Q: The target is a peptide ABC transporter substrate-binding protein from Cyanobacteriota, possibly just one domain of it, and the binder is a nanobody.

Target sequence: MAQEFVSVSTDAPLPSVASQMQPPAPPNRECLKHILIGSPQVVRSTIHNLHVRGYAEVTAWSPLQPTTNPGEVMSVLLRYVVRE

Starting nanobody: EVQLVESGGGLVQPGRSLTLSCAASGFTISDSTLGWYRQAPGKQRELVAAIVLDLPMYADSVKGRFTISRDNAKNSIYLQMNSLRPEDTALYYCAATDWRTREEYWGQGTQVTVSS

A model of the two together, with the target as the first chain:
Amino acid sequence: MAQEFVSVSTDAPLPSVASQMQPPAPPNRECLKHILIGSPQVVRSTIHNLHVRGYAEVTAWSPLQPTTNPGEVMSVLLRYVVRE
Amino acid sequence: EVQLVESGGGLVQPGRSLTLSCAASGFTISDSTLGWYRQAPGKQRELVAAIVLDLPMYADSVKGRFTISRDNAKNSIYLQMNSLRPEDTALYYCAATDWRTREEYWGQGTQVTVSS
């Protein structure tokens, strides 16, 4: 599974809201949603290439699932990235 | 325990509408690929509609007549089937693939029969 970067800010655990007027948790991570759609060969090759480039682990992608187009598959990656 | 429970099937006349429902429990549908499959007697199971990250897709045979939707608050997906035809007669299955666990889940199926 690909590891998402934790916030680079050193001052913010996620807040407990139990007893104080604390600002919301730092909004420094967002979910980037990826869908790959294509032939099984191209989708697998792309997932591998992204792994080689250090972008995401192969197992972080969903299993290949069919689309409604014959011969076509899809795979999903959710990656939480630091907002800059 | 994970379950998918379909409902809403039945016998209807051509041209009528049905809404199928699929209630999920034991996992959250927002992190899953969700789909409706159907299997007519003597035919292979086919993907009719799927929804991925709020992006719906449809088989050509149902495009414009069927609508897949998702209600995350009810942890449910739906298939609105309009302008039903005899060739839509099939056992309809709800299916989900959880992206994190990589498990595939299937419901028991609900029968739709379109006949005069």

Where is the site?

A: Numbering each chain sequentially, without an antibody scheme, it spans target strand residues K33, I35, I37, M74, V76 and L78, helix residue T59, and loop residues M21, Q22, W61 to P63 and Q65 to T68. All structures and binding effects here are predictions and may be mistaken. Each design is compared with the parent sequence, the best so far, and only improvements carry forward.

Q: What do the nanobody mutations M57Y and R102I do to affinity?

A: They sharply reduce predicted affinity, leaving no reliable pose. In the parent sequence, CDR2's M57 rests against target T67, T68 and M74, while CDR3's R102 hydrogen-bonds to the target's W61 backbone and touches its P63. A rigid tyrosine may fit poorly, and isoleucine's side chain cannot make that bond, so either could be responsible.

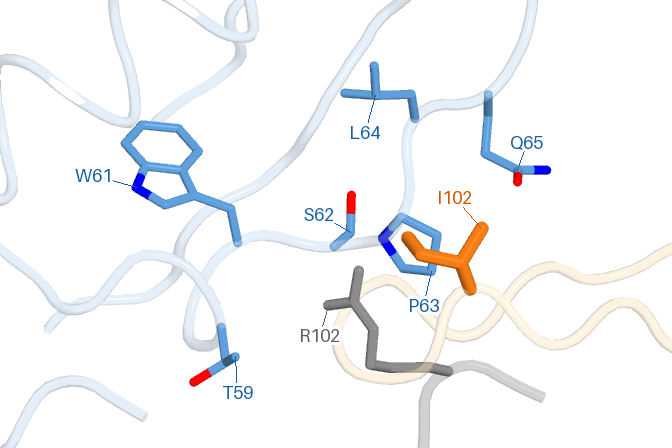
R102I is overlaid on the parent pose near target T59 and W61 to Q65, with the old side chain gray, the new orange and target residues blue. Throughout, dashed lines are the polar contacts of just the one model drawn; some don't hold up in repeat predictions, and the text doesn't count them.

Q: Explain what D31T and R100A do to binding.

A: They leave predicted binding about unchanged. Position 31 in CDR1 only grazes target L78 with either side chain, and position 100 in CDR3 has no lasting contact. The binder's V52 loses target I35 at no apparent cost.

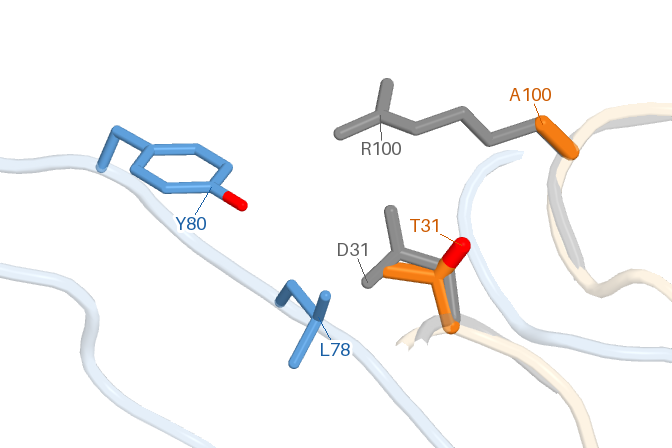
D31T and R100A are shown with target L78 and Y80.

Q: Is the M57E version a better binder than the parent sequence?

A: No, it is predicted to be far poorer, with no dependable pose. Glutamate puts a charge where methionine lies against target T67, T68 and M74, and burying that charge is probably costly.

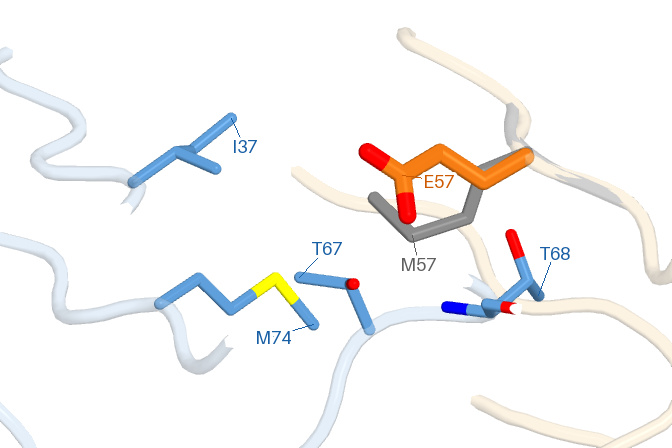
M57E is overlaid on the parent pose beside target I37, T67, T68 and M74.

Q: After Y58F, how well does the nanobody bind?

A: About as well as before, the prediction suggests. This CDR2 residue hydrogen-bonds to target T68 through its backbone, so the bond survives removal of the tyrosine hydroxyl.

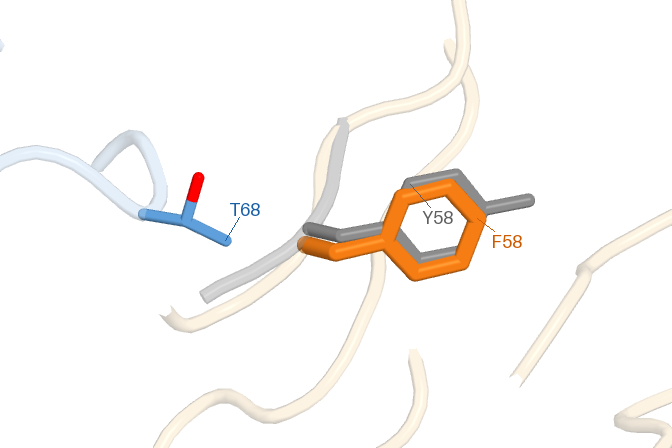
Y58F is shown with target T68.

Q: Is binding lower or higher after S32K and E104D?

A: Much lower in the prediction, and the pose is uncertain. Neither S32 in CDR1 nor E104 in CDR3 steadily touches the target beforehand, so the contacts do not explain the loss.

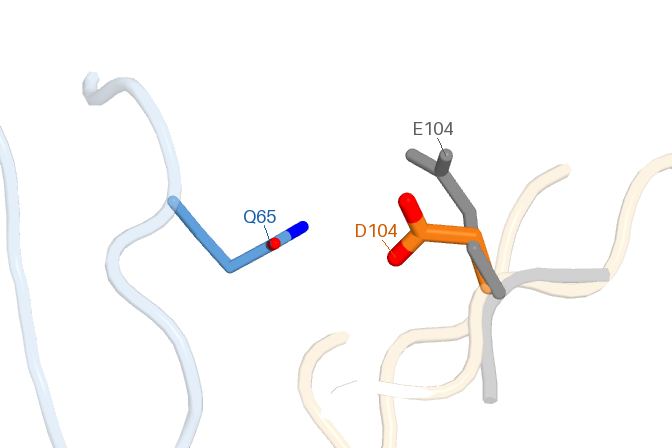
E104D is overlaid on the parent pose near target Q65.

Q: Is T33Q expected to enhance or reduce affinity?

A: It is expected to reduce it greatly. T33 in CDR1 sits against target Q65, and the longer glutamine may not fit there, though no trustworthy pose emerges to confirm this.

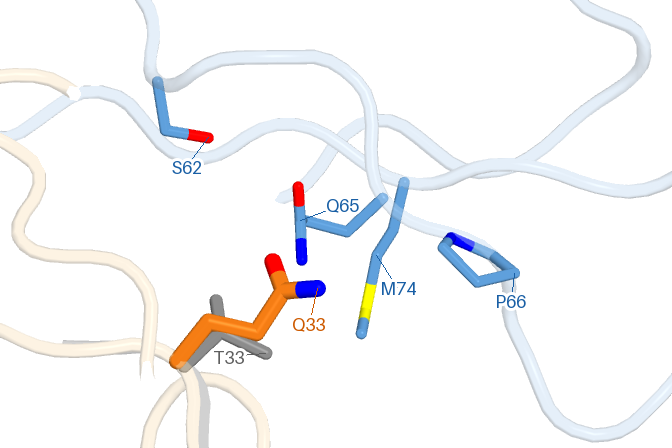
T33Q is overlaid on the parent pose among target S62, Q65, P66 and M74.

Q: What do I29V and P56A do to affinity?

A: They leave predicted affinity about where it is. Neither position 29 in CDR1 nor 56 in CDR2 holds a target contact before or after, although the binder's V52 slips off target I35.

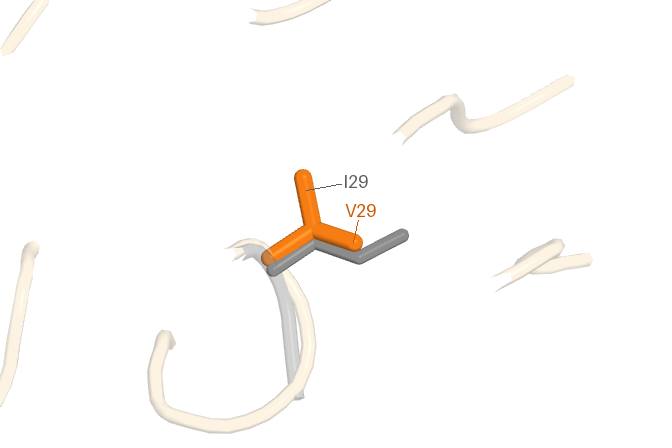
I29V is shown, with no target residue close enough to draw.

Q: Explain how D31N and S32K affect binding.

A: They severely impair predicted binding, and no clear pose remains. The original residues offer only D31's glancing touch on target L78. Both designs containing S32K fare badly, which casts suspicion on the long, charged lysine without isolating it.

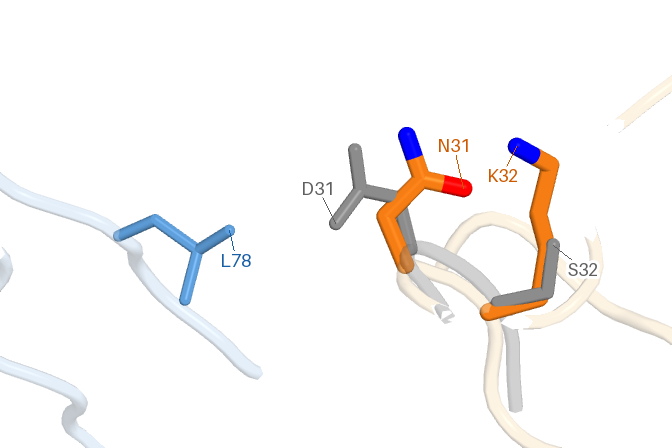
D31N and S32K are overlaid on the parent pose near target L78.

Q: Is the version with D31M and T101S a better binder?

A: Yes, it is predicted to be better, and it becomes the parent sequence. M31 settles against target L78, which aspartate only brushes, while the binder's V52 loses target I35. Position 101 in CDR3 has no steady contact either way. Pairing methionine with a hydrophobic leucine plausibly explains the gain, but T101S may contribute.

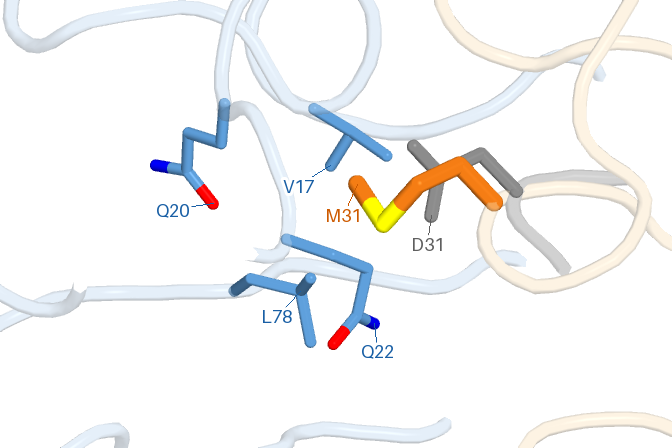
D31M is shown with target V17, Q20, Q22 and L78.

Q: After S30M and A50I, how well does it bind?

A: About as well as before, by prediction. Position 30 makes no stable contact. In CDR2, A50 skims target T68 and M74, whereas I50 presses on target P66 and M74. The pose shifts: binder V52 gains target V76 and binder W99 gains target P63, but framework L47 loses target T67. These changes may cancel out.

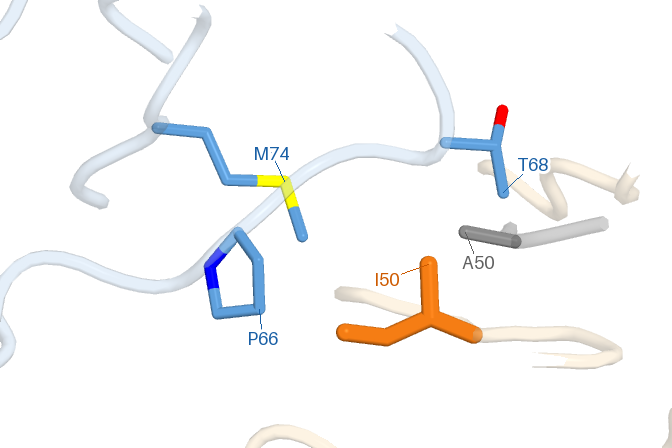
A50I is shown with target P66, T68 and M74.

Q: Is binding lower or higher after T97S?

A: Predicted binding is far lower, with no convincing pose. T97 in CDR3 nestles against target P63 and Q65 and hydrogen-bonds to the latter. Serine keeps the hydroxyl but lacks the methyl group, which probably supplies packing or orients that bond.

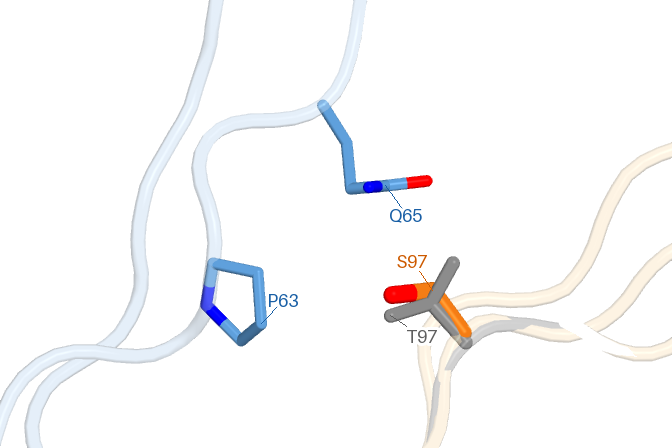
T97S is overlaid on the parent pose beside target P63 and Q65.

Q: On the current parent sequence, are I29V and P56A expected to enhance or reduce affinity?

A: They are expected to enhance it, and both carry forward. Neither position steadily contacts the target before or after, so any effect is presumably indirect, perhaps through loop shape. The same pair is neutral without D31M and T101S, suggesting that background matters.

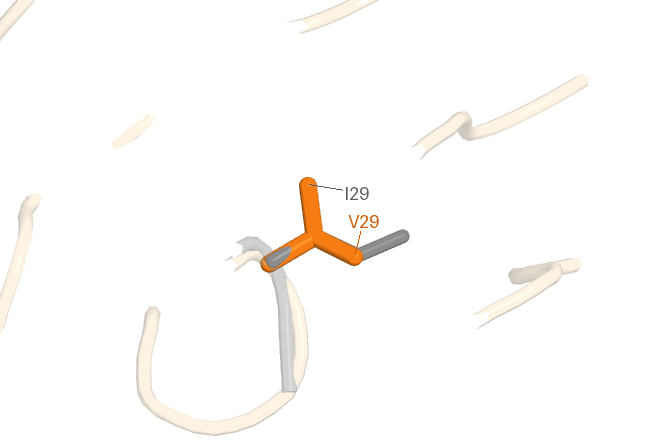
I29V appears with no target residue within drawing distance.

Q: What do V52I and Y58F do to affinity?

A: They greatly reduce predicted affinity. In CDR2, V52 touches target M74, and I52 reaches target V76 too, while F58 keeps the backbone bond to target T68. However, the pose shifts and binder L47 loses target P66. Since Y58F alone is neutral on an earlier parent sequence, the bulkier isoleucine is the likelier cause.

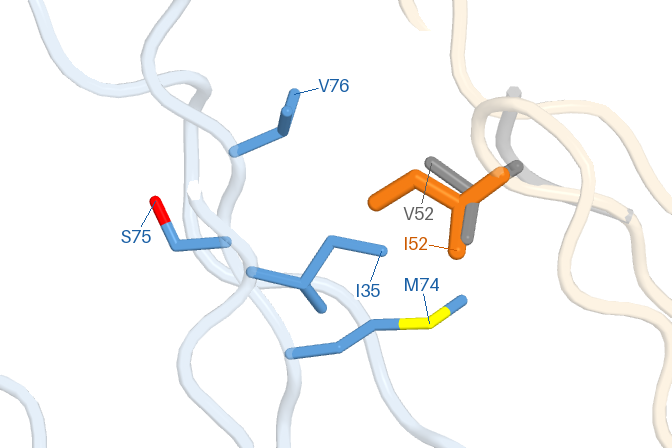
V52I is shown with target I35, M74, S75 and V76.

Q: Explain what M31N and A56P do to binding.

A: They impair predicted binding. Polar N31 gives up methionine's contact with target L78, and position 56 still has no steady partner. Binder L47 and L55 lose target P66 and I35 respectively, though binder T33 gains a hydrogen bond to target Q65. The lost hydrophobic contact, the restored proline or both could be responsible.

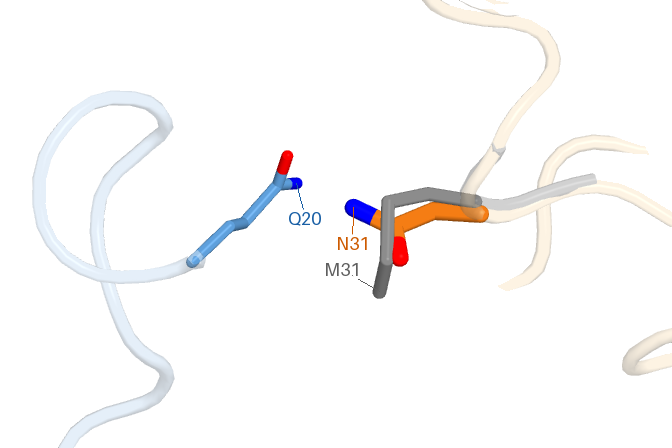
M31N is shown near target Q20, with the parent binder overlaid on the new pose.

Q: Is the design with A50L and R102I a better binder?

A: No, it is predicted to be much poorer. L50 meets target M74 more fully than alanine does. I102 still touches target P63 but loses arginine's hydrogen bonds to the target backbone at T59 and W61. Binder T33 gains contacts with target Q65 and M74, while binder L47 and T97 lose target P66 and P63 respectively. Both R102I designs suffer, pointing to arginine's bonds, though neither isolates the mutation.

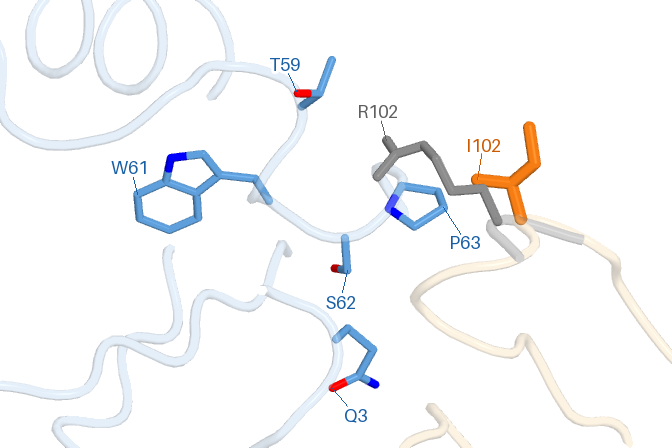
R102I is shown with target Q3, T59, W61, S62 and P63.

Q: After Y58Q, how well does the nanobody bind?

A: Better than before, according to the prediction, and this becomes the parent sequence. The backbone bond to target T68 persists, and binder V52 gains target V76. Replacing the aromatic ring may let CDR2 settle differently, but position 58's own contact does not explain the gain.

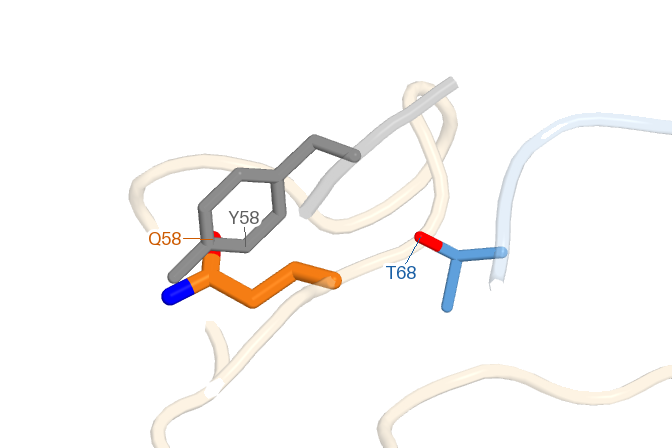
Y58Q is shown with target T68.

Q: Is binding lower or higher after R100K?

A: Neither; predicted binding is essentially the same, so R100 stays. In this parent sequence it leans on target M21. Lysine keeps the charge but loses that contact, which seems to matter little.

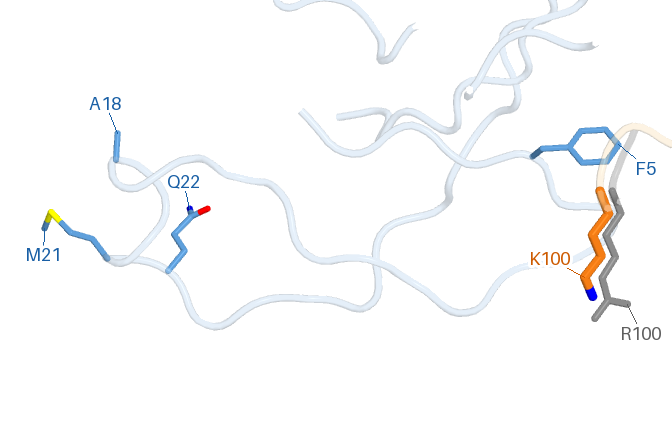
R100K is shown with target F5, A18, M21 and Q22.

Q: Which design is best overall?

A: The one carrying I29V, D31M, P56A, Y58Q and T101S. It is predicted to bind far better than the starting nanobody, with a confidently modelled interface.

Its sequence: EVQLVESGGGLVQPGRSLTLSCAASGFTVSMSTLGWYRQAPGKQRELVAAIVLDLAMQADSVKGRFTISRDNAKNSIYLQMNSLRPEDTALYYCAATDWRSREEYWGQGTQVTVSS

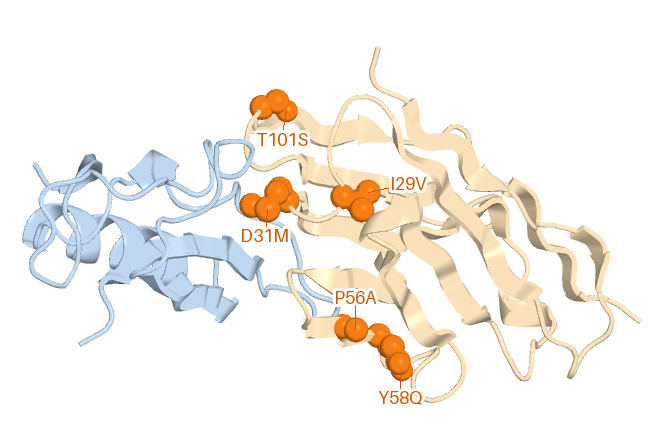
The whole final complex shows the target in pale blue and the binder in pale orange, with side chains that differ from the start as orange spheres.

Q: What does this target want from a binder?

A: The predictions favor hydrophobic side chains over the target's strands. Binder M31 covers target L78 and nearby M21, V52 meets target M74 and V76, L53 spans target K33, I35, V76 and L78, and L55 touches target I35. Binder M57 and W99 bridge the strands and the adjoining loop, while L47 lies along target P66 to T68.

Along that loop, they favor closely fitted polar residues: threonines at binder 33 and 97 against target Q65, and arginine at 102 reaching the target's T59 and W61 backbone. Binder position 58 holds target T68 through its backbone, with glutamine preferred to the aromatic residues tried.

They argue against glutamate at binder 57, glutamine at 33 and serine at 97. M57Y, S32K, V52I and R102I also look risky, though each appears only alongside another mutation. Extra bulk at binder 50 or 52 adds contacts, yet no design carrying it improves predicted binding.